Side-chain swaps in a minibinder against a bacterial DUF1273 protein

The most distinctive residue at this site is an arginine on an exposed target strand, where a strand and a helix of the binder meet. The target is a bacterial DUF1273 domain-containing protein, and the binder is a 63-residue miniprotein.

Target sequence: MANEAELRLHRCCFTGHRPEKLNRSEVEIKKDLEGAILQAIDDGFVTFITGMARGVDIWAGEIILQLRKNNPNLHLIAASPYDGFESRWSADWQRRYKDILDQADLVRFVCNGYSKSCFQIRNEWMVNRSARVIAVYNGEPGGTRNTIEYAERNKVECFKI

Starting binder: QRRAFRFRVRLRGRSDEEQRAAKRRVAEEVRAESGDDESDDEIEEREIDALMYRLFDNFSADQ

Modelled complex:
């Protein structure tokens, strides 16, 4: 019988700058993201936690759902900061968000609504349940750097791409 | 679009009845172990962790 400490060793979460802050093409980012996910799977990770933000989080969720078609043991957890997070996004991003929520094994709205801290609370919720963070990171300050620093303080390994 | 839940667990490969029974059992166990001074948020977090522990084990662990 596995316990939380053992299961946590097989969970990986994501963080990343919003696409407009990256000097890399979406195609390049997705390729690197899929490579890191495949490496995590090869390393024994089976559960992936996405924060549901536009860009890296949604791309990661979509990659996991595609990979899960041929590897049904993969689990996806959707950790959104609050219900309605997507409400002001374009129709395309809202549809992709909804598609991930509909297919995830666990959906968690971490906070009851927007607050100044809701994104960091969601990020810490994910890191606390993971043994690896895949981070799309360009060195700049912001939520991604804060999450990487949080993971490092808590001895959660960061794979920066 | 509005969601009716604060969290949701889906157990792929189980009937709706099996899923409801499993989730109910976990909720009862968490409530029975709750301290008198636990906040609603603390109880909910323990329930989520218990669901992940109990229910994902049934799908992710081989042994």
């Amino acid at each position: 019988m596995a316990n939380e400490a053992e299961l946590r060793l097989h969970r990986c979460c994501f963080t990343g700058h919003r696409p407009e802050k990256l000097n890399r093409s979406e195609v390049e980012i997705k390729k690197d993201l899929e490579g890191a996910i495949l490496q995590a799977i090869d390393d024994g990770f089976v559960t992936f936690i996405t924060g549901m933000a536009r860009g890296v989080d949604i791309w990661a969720g979509e990659i996991i759902l595609q990979l899960r078609k041929n590897n049904p043991n993969l689990h996806l957890i959707a950790a959104s900061p609050y219900d309605g997070f997507e409400s002001r996004w374009s129709a395309d991003w809202q549809r992709r968000y909804k598609d991930i929520l509909d297919q995830a094994d666990l959906v968690r709205f971490v906070c009851n609504g927007y607050s100044k801290s809701c994104f960091q609370i969601r990020n810490e919720w994910m890191v606390n349940r993971s043994a690896r963070v895949i981070a799309v990171y360009n060195g700049e300050p912001g939520g991604t750097r804060n999450t990487i620093e949080y993971a490092e303080r808590n001895k959660v390994e960061c794979f920066k791409i | 679009q509005r969601r009716a839940f604060r969290f949701r667990v889906r157990l792929r490969g189980r009937s709706d009845e099996e899923q409801r029974a499993a989730k109910r059992r976990v909720a009862e166990e968490v409530r029975a172990e709750s301290g008198d001074d636990e906040s609603d948020d603390e109880i909910e977090e323990r329930e989520i962790d218990a669901l992940m522990y109990r229910l994902f084990d049934n799908f992710s662990a081989d042994q």

Nothing here has been assayed: the structures and every effect on binding are a model's predictions.

That arginine is target R108. The binder's strand pairs with the target's backbone from D105 to F109, while its second helix lies across target I77, L106, W125 and R129. Each design is made from the baseline, the best binder so far, and compared with it. Residues belong to the binder unless assigned to the target.

1. L55F changes a residue in the second helix that has no consistent target contact. Predicted affinity rises, and F55 joins the baseline. The ring only grazes target H75, while R8 gains a hydrogen bond to the backbone of target A104. So little direct contact hardly explains the gain, which may be indirect.

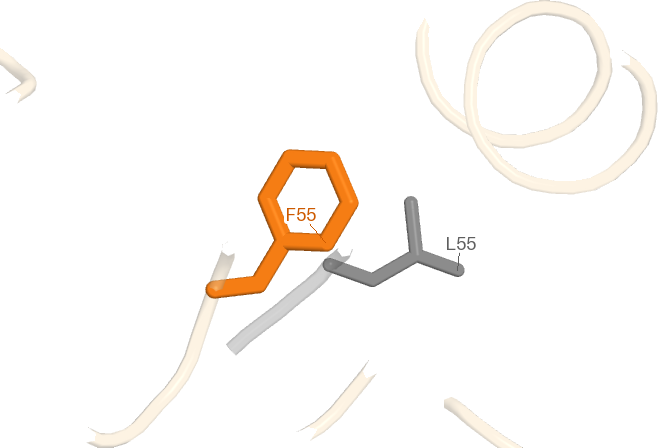
L55F, with no target residue near enough to draw; in close-ups the old side chain is gray, the new one orange and target residues blue. Only one of the repeated predictions is pictured each time, with dashes for its possible hydrogen bonds; only those that persist from model to model count as bonds in the text.

2. V9Y replaces a strand valine that lightly brushes target D105 and L106. The result is a much poorer predicted binder. Tyrosine rests against target L106, but R3 and F5 lose contacts farther along the target. A large ring probably disturbs how the paired strands sit.

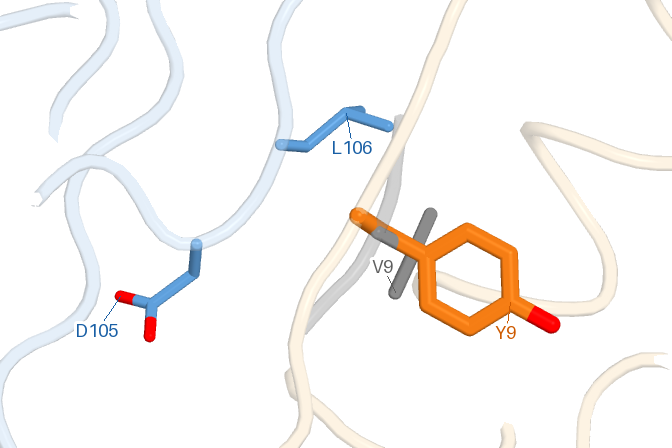
V9Y beside target D105 and L106.

3. R8K alters a residue that pairs with and leans on target V107, and hydrogen-bonds to the backbone of target L101 and A104. The swap is predicted to be neutral. Lysine keeps only the backbone pairing, but R10 picks up the bonds to target L101 and A104, which may compensate.

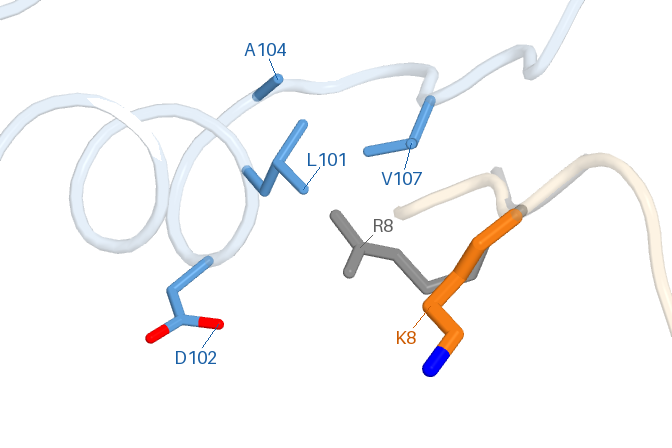
R8K with target L101, D102, A104 and V107.

4. D49T removes a helix aspartate that forms a salt bridge with target R129, though it also lies near the like-charged target E4. Predicted affinity falls. Threonine touches target E4 and cannot make the bridge, suggesting that the attraction is worth more than relief from the repulsion.

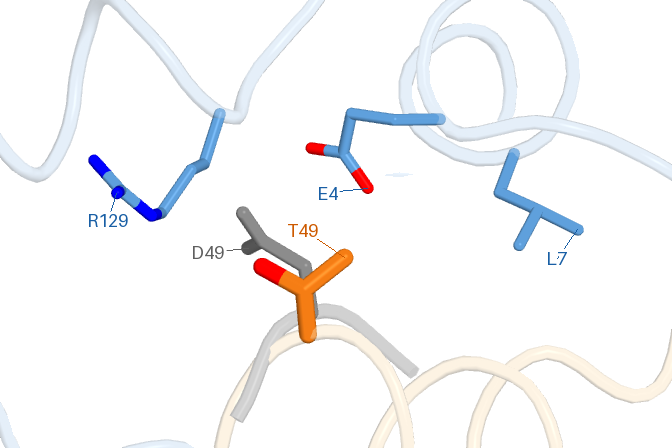
D49T among target E4, L7 and R129.

5. R3W and D49Y come together. R3 touches target F109 and forms salt bridges with target D83 and E86, while D49 bridges to target R129. The pair is predicted to be strongly deleterious. W3 lies against target L101, V107 and F109, and Y49 hydrogen-bonds to target R129. These contacts apparently cannot replace the lost charge pairs, though the blame cannot be divided between the swaps.

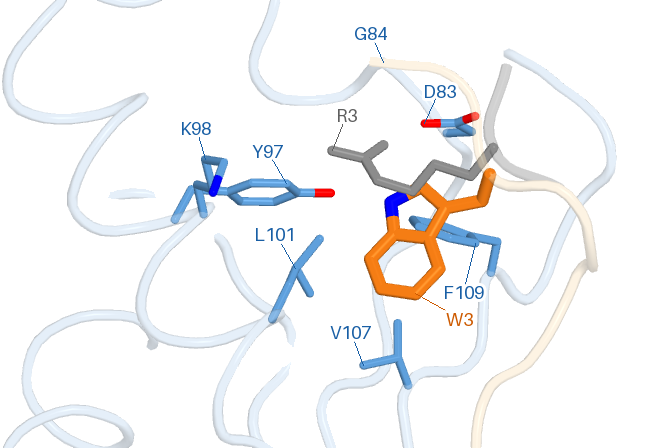
R3W with nearby target residues, including D83, L101, V107 and F109.

6. F56N replaces a helix ring nestled against target H75, I77, D105 and L106. Predicted affinity drops sharply. Asparagine offers just a hydrogen bond to target H75, and F55 moves in against part of the vacated patch. A small polar group seems a poor substitute for a ring covering this largely nonpolar surface.

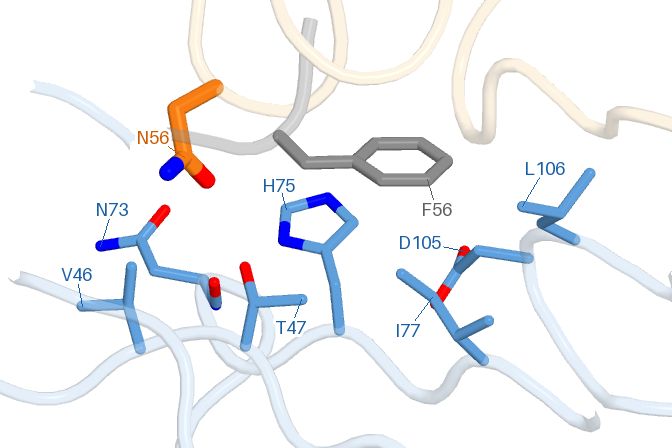
F56N with target H75, I77, D105, L106 and their neighbors.

7. Y53D changes a tyrosine resting on A2 and L7 near the target's N-terminus. Predicted affinity is about the same. Aspartate still touches target L7 and gains a salt bridge with target R11, but sits close to the acidic target E4. The gains and losses plausibly cancel.

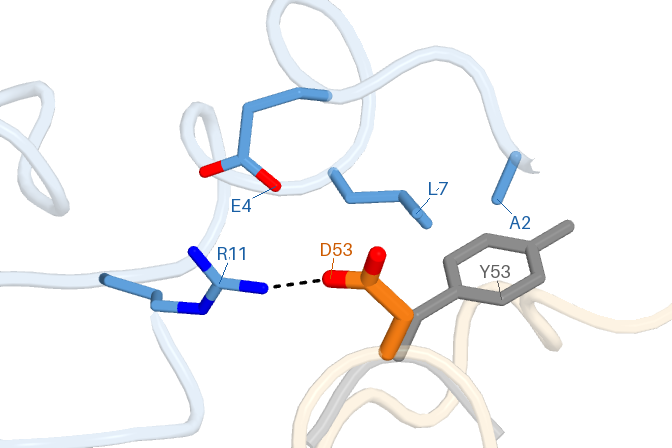
Y53D near target A2, E4, L7 and R11.

8. M52W swaps a methionine tucked among target R11, I77, L106 and R129. This design is a far poorer predicted binder. Tryptophan keeps target I77 but otherwise shifts to target T47 and H75, and R3 and F5 lose contacts. The recess likely suits a flexible chain better than a broad, rigid ring.

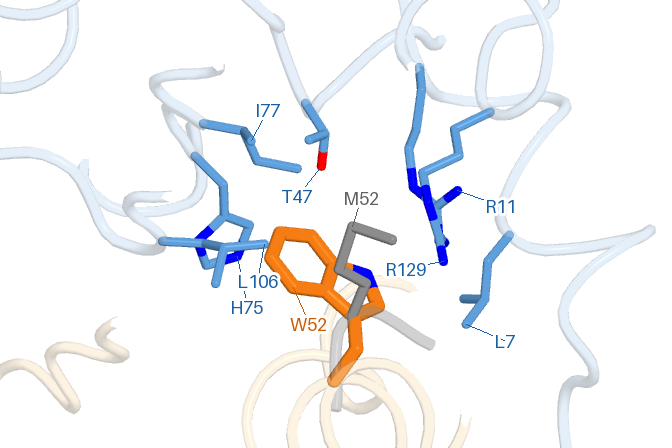
M52W among target R11, T47, H75, I77, L106, R129 and L7.

9. R6T and F56W alter both sides of the interface. R6 pairs with the backbone of target F109, and F56 covers the patch around target H75 and I77. Together they are predicted to be severely deleterious. The binder has no reliable modelled placement, so there are no new contacts to interpret, and either swap could be responsible.

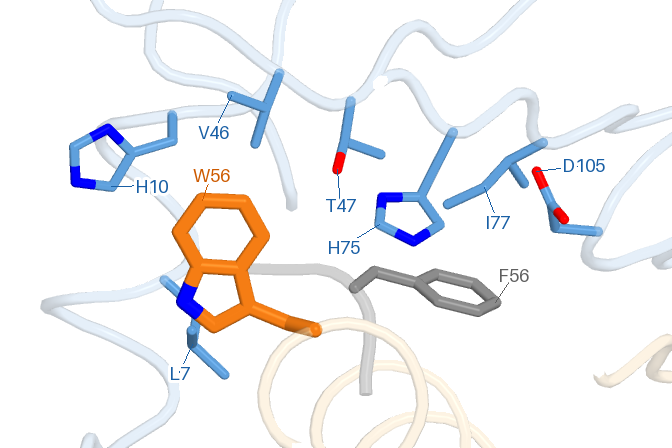
F56W with nearby target residues, including T47, H75, I77 and D105.

10. R10V and E45N are made together. R10 bonds to the backbone of target D102 and D105, while E45 forms salt bridges with target R108 and R129 and a hydrogen bond with target W125. The combination is predicted to be beneficial, and both swaps enter the baseline. V10 keeps the pairing with target D105, and N45 hydrogen-bonds to target R108 and W125. Meanwhile D41 gains a salt bridge with target R108, and I48 reaches target W125. The helix may be better seated, but this design alone cannot say which swap helps.

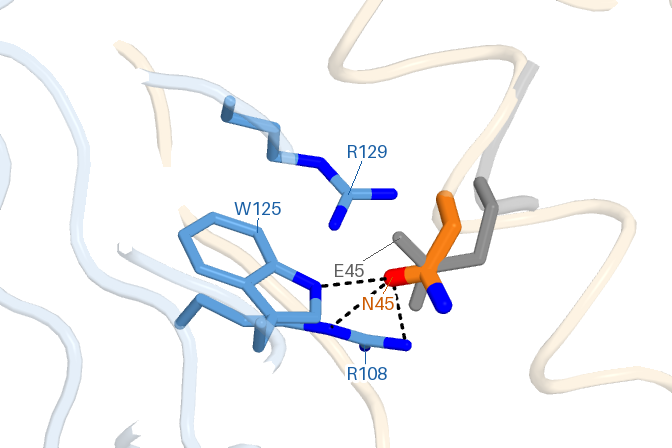
E45N facing target R108, W125 and R129.

11. F5P replaces a loop residue that now touches target V110, C111 and N112 and makes a backbone hydrogen bond with target R108. This is a better predicted binder, so P5 is carried forward. Proline has no lasting target contact, but R6 gains hydrogen bonds to the backbone of target F109 and V110. Proline restricts the backbone, and may help by positioning its neighbor.

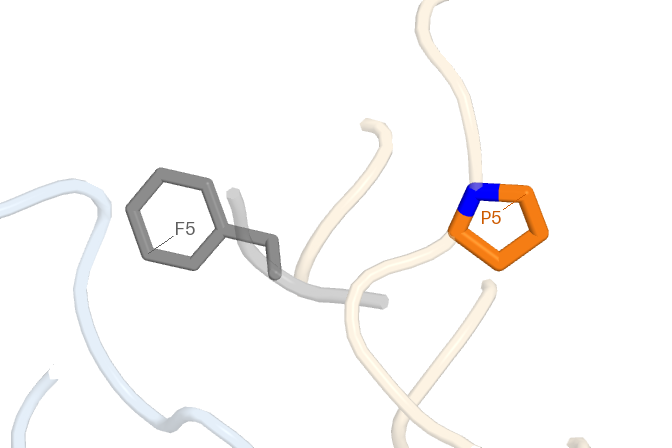
F5P, with the old binder laid onto the new pose and no target residue near enough to draw.

12. V9H returns to the strand valine, which now sits against target L106. Predicted affinity falls steeply. Histidine still touches target L106, but R8 loses its bond to the backbone of target L101. As with tyrosine, a ring may fit badly where a compact, strand-favoring valine sits comfortably.

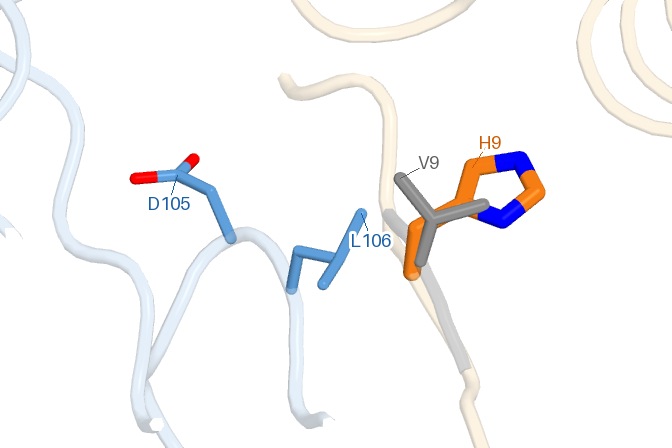
V9H beside target D105 and L106.

13. N45E restores the original glutamate in place of the asparagine bonded to target R108 and W125. The reversal is predicted to be deleterious. Glutamate regains its salt bridges with target R108 and R129, but D41 loses its hold on target R108. The two acids may compete for that arginine, so adding a salt bridge need not improve the whole network.

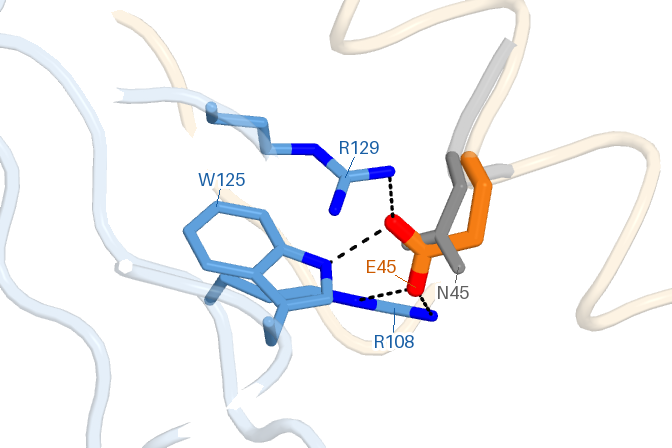
N45E facing target R108, W125 and R129.

14. N45E is now combined with N58G. N45 bonds to target R108 and W125, and the loop residue N58 just skims target H10 and V46. Predicted affinity again falls. E45 bridges to both target arginines, D41 again lets go of target R108, and G58 only grazes target V46. Since N45E causes a decline by itself, there is no need to blame the glycine.

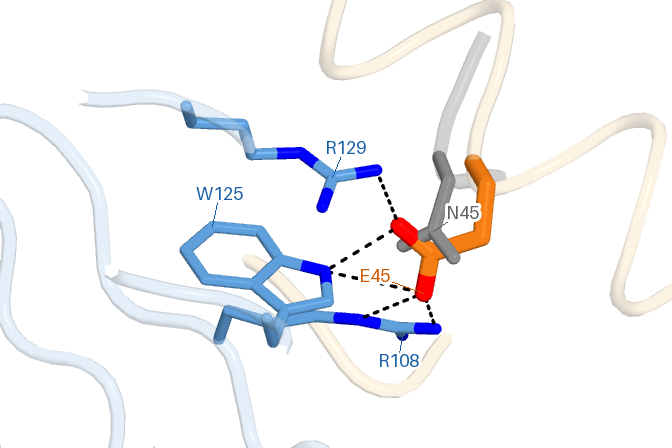
N45E, from the design that also carries N58G, with target R108, W125 and R129.

15. R8K is paired with F55Y. R8 contacts target V107 and the backbone of target L101, while F55 has only a glancing contact with target H75. The pair is predicted to be neutral. K8 keeps its contacts with target V107, and Y55 skims target H75 as before. Both swaps are conservative and seem to preserve what matters.

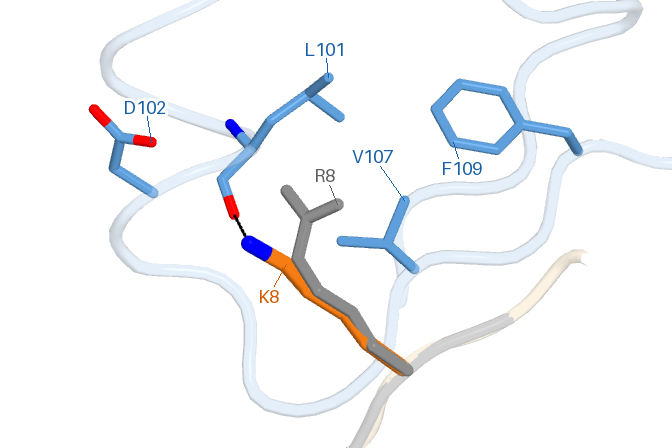
R8K with target L101, D102, V107 and F109.

16. V10R puts arginine back where valine pairs with the backbone of target D105. Predicted affinity hardly moves. Arginine keeps that pairing and recovers its bond to the backbone of target D102, to no evident benefit. Together with design 13, this points to E45N as the useful swap in design 10.

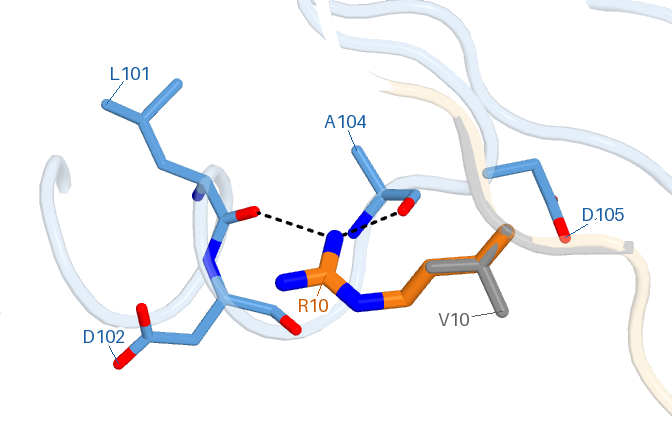
V10R with target L101, D102, A104 and D105.

17. R8K is tried alone on the current baseline, where arginine contacts target V107 and the backbone of target L101. The design is an equally good predicted binder, more or less. Lysine loses the bond to target L101 but still pairs with and leans on target V107. That bond appears dispensable, even with no arginine at position 10 to take it over.

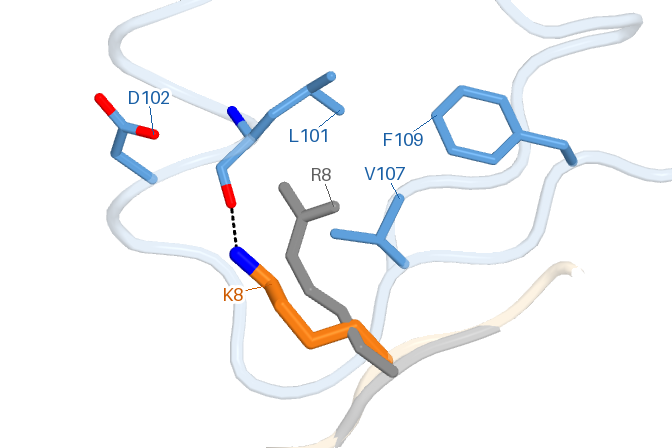
R8K alone, with target L101, D102, V107 and F109.

18. F59E changes a tail residue that has no persistent target contact in the baseline. The swap is predicted to be neutral. Glutamate makes no regular contact either, which probably explains why such a large change in chemistry is tolerated.

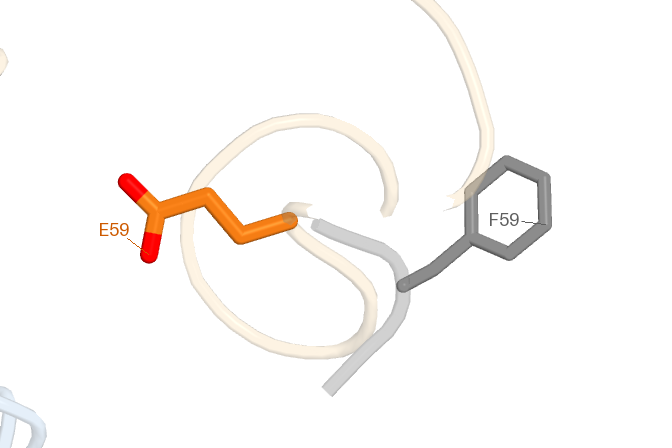
F59E, with no target residue near enough to draw.

19. R6W and F7V change adjacent residues. R6 hydrogen-bonds along the target's backbone from F109 to C111 and touches target N112, while F7 lies against target R108. Predicted affinity falls a long way. W6 retains contact only with target F109, V7 still touches target R108, and D41 loses its backbone bond to that arginine. Losing the R6 network is a plausible cause, but the smaller side chain at position 7 may contribute.

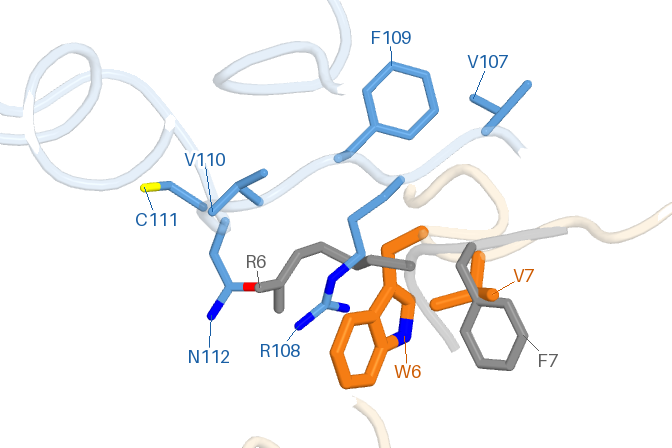
R6W and F7V along target V107, R108, F109, V110, C111 and N112.

The best binder overall is design 11, which carries F5P, R10V, E45N and L55F. It is a far better predicted binder than the starting sequence, and its interface is modelled with confidence.

Final binder: QRRAPRFRVVLRGRSDEEQRAAKRRVAEEVRAESGDDESDDEIENREIDALMYRFFDNFSADQ

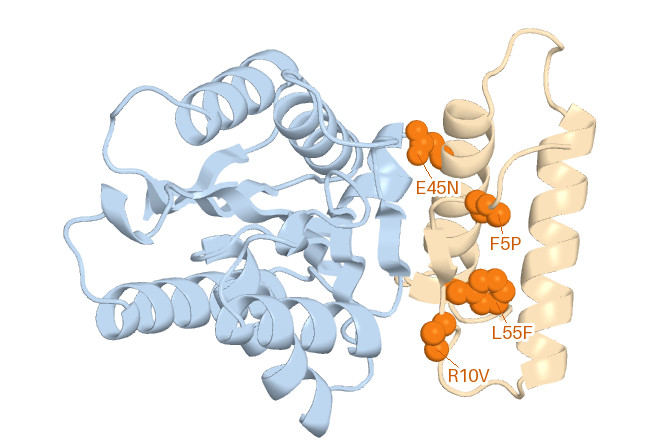
The final complex, with the target pale blue, the binder pale orange and side chains that differ from the start as orange spheres.

The predictions favor a binder that pairs with the target's exposed strand through positions 6, 8 and 10. Position 8 accepts arginine or lysine and position 10 valine or arginine, whereas position 9 does best with compact valine. Proline is favored at 5, beside R6 and F7, although those two are only changed in combinations. R12 bridges to target D105 but is never varied.

On the helix, the predictions favor acidic D41 and E44 around target R108, neutral N45 between target R108 and W125, and an acid at 49 for target R129. The nonpolar patch around target I77 and L106 is best served by flexible M52 and aromatic F56, with I48 alongside and a ring at 55. Positions 53 and 59 tolerate an acid. The changes to avoid are rings at 9, tryptophan at 52, a small polar residue at 56, loss of the charge at 49 and glutamate at 45.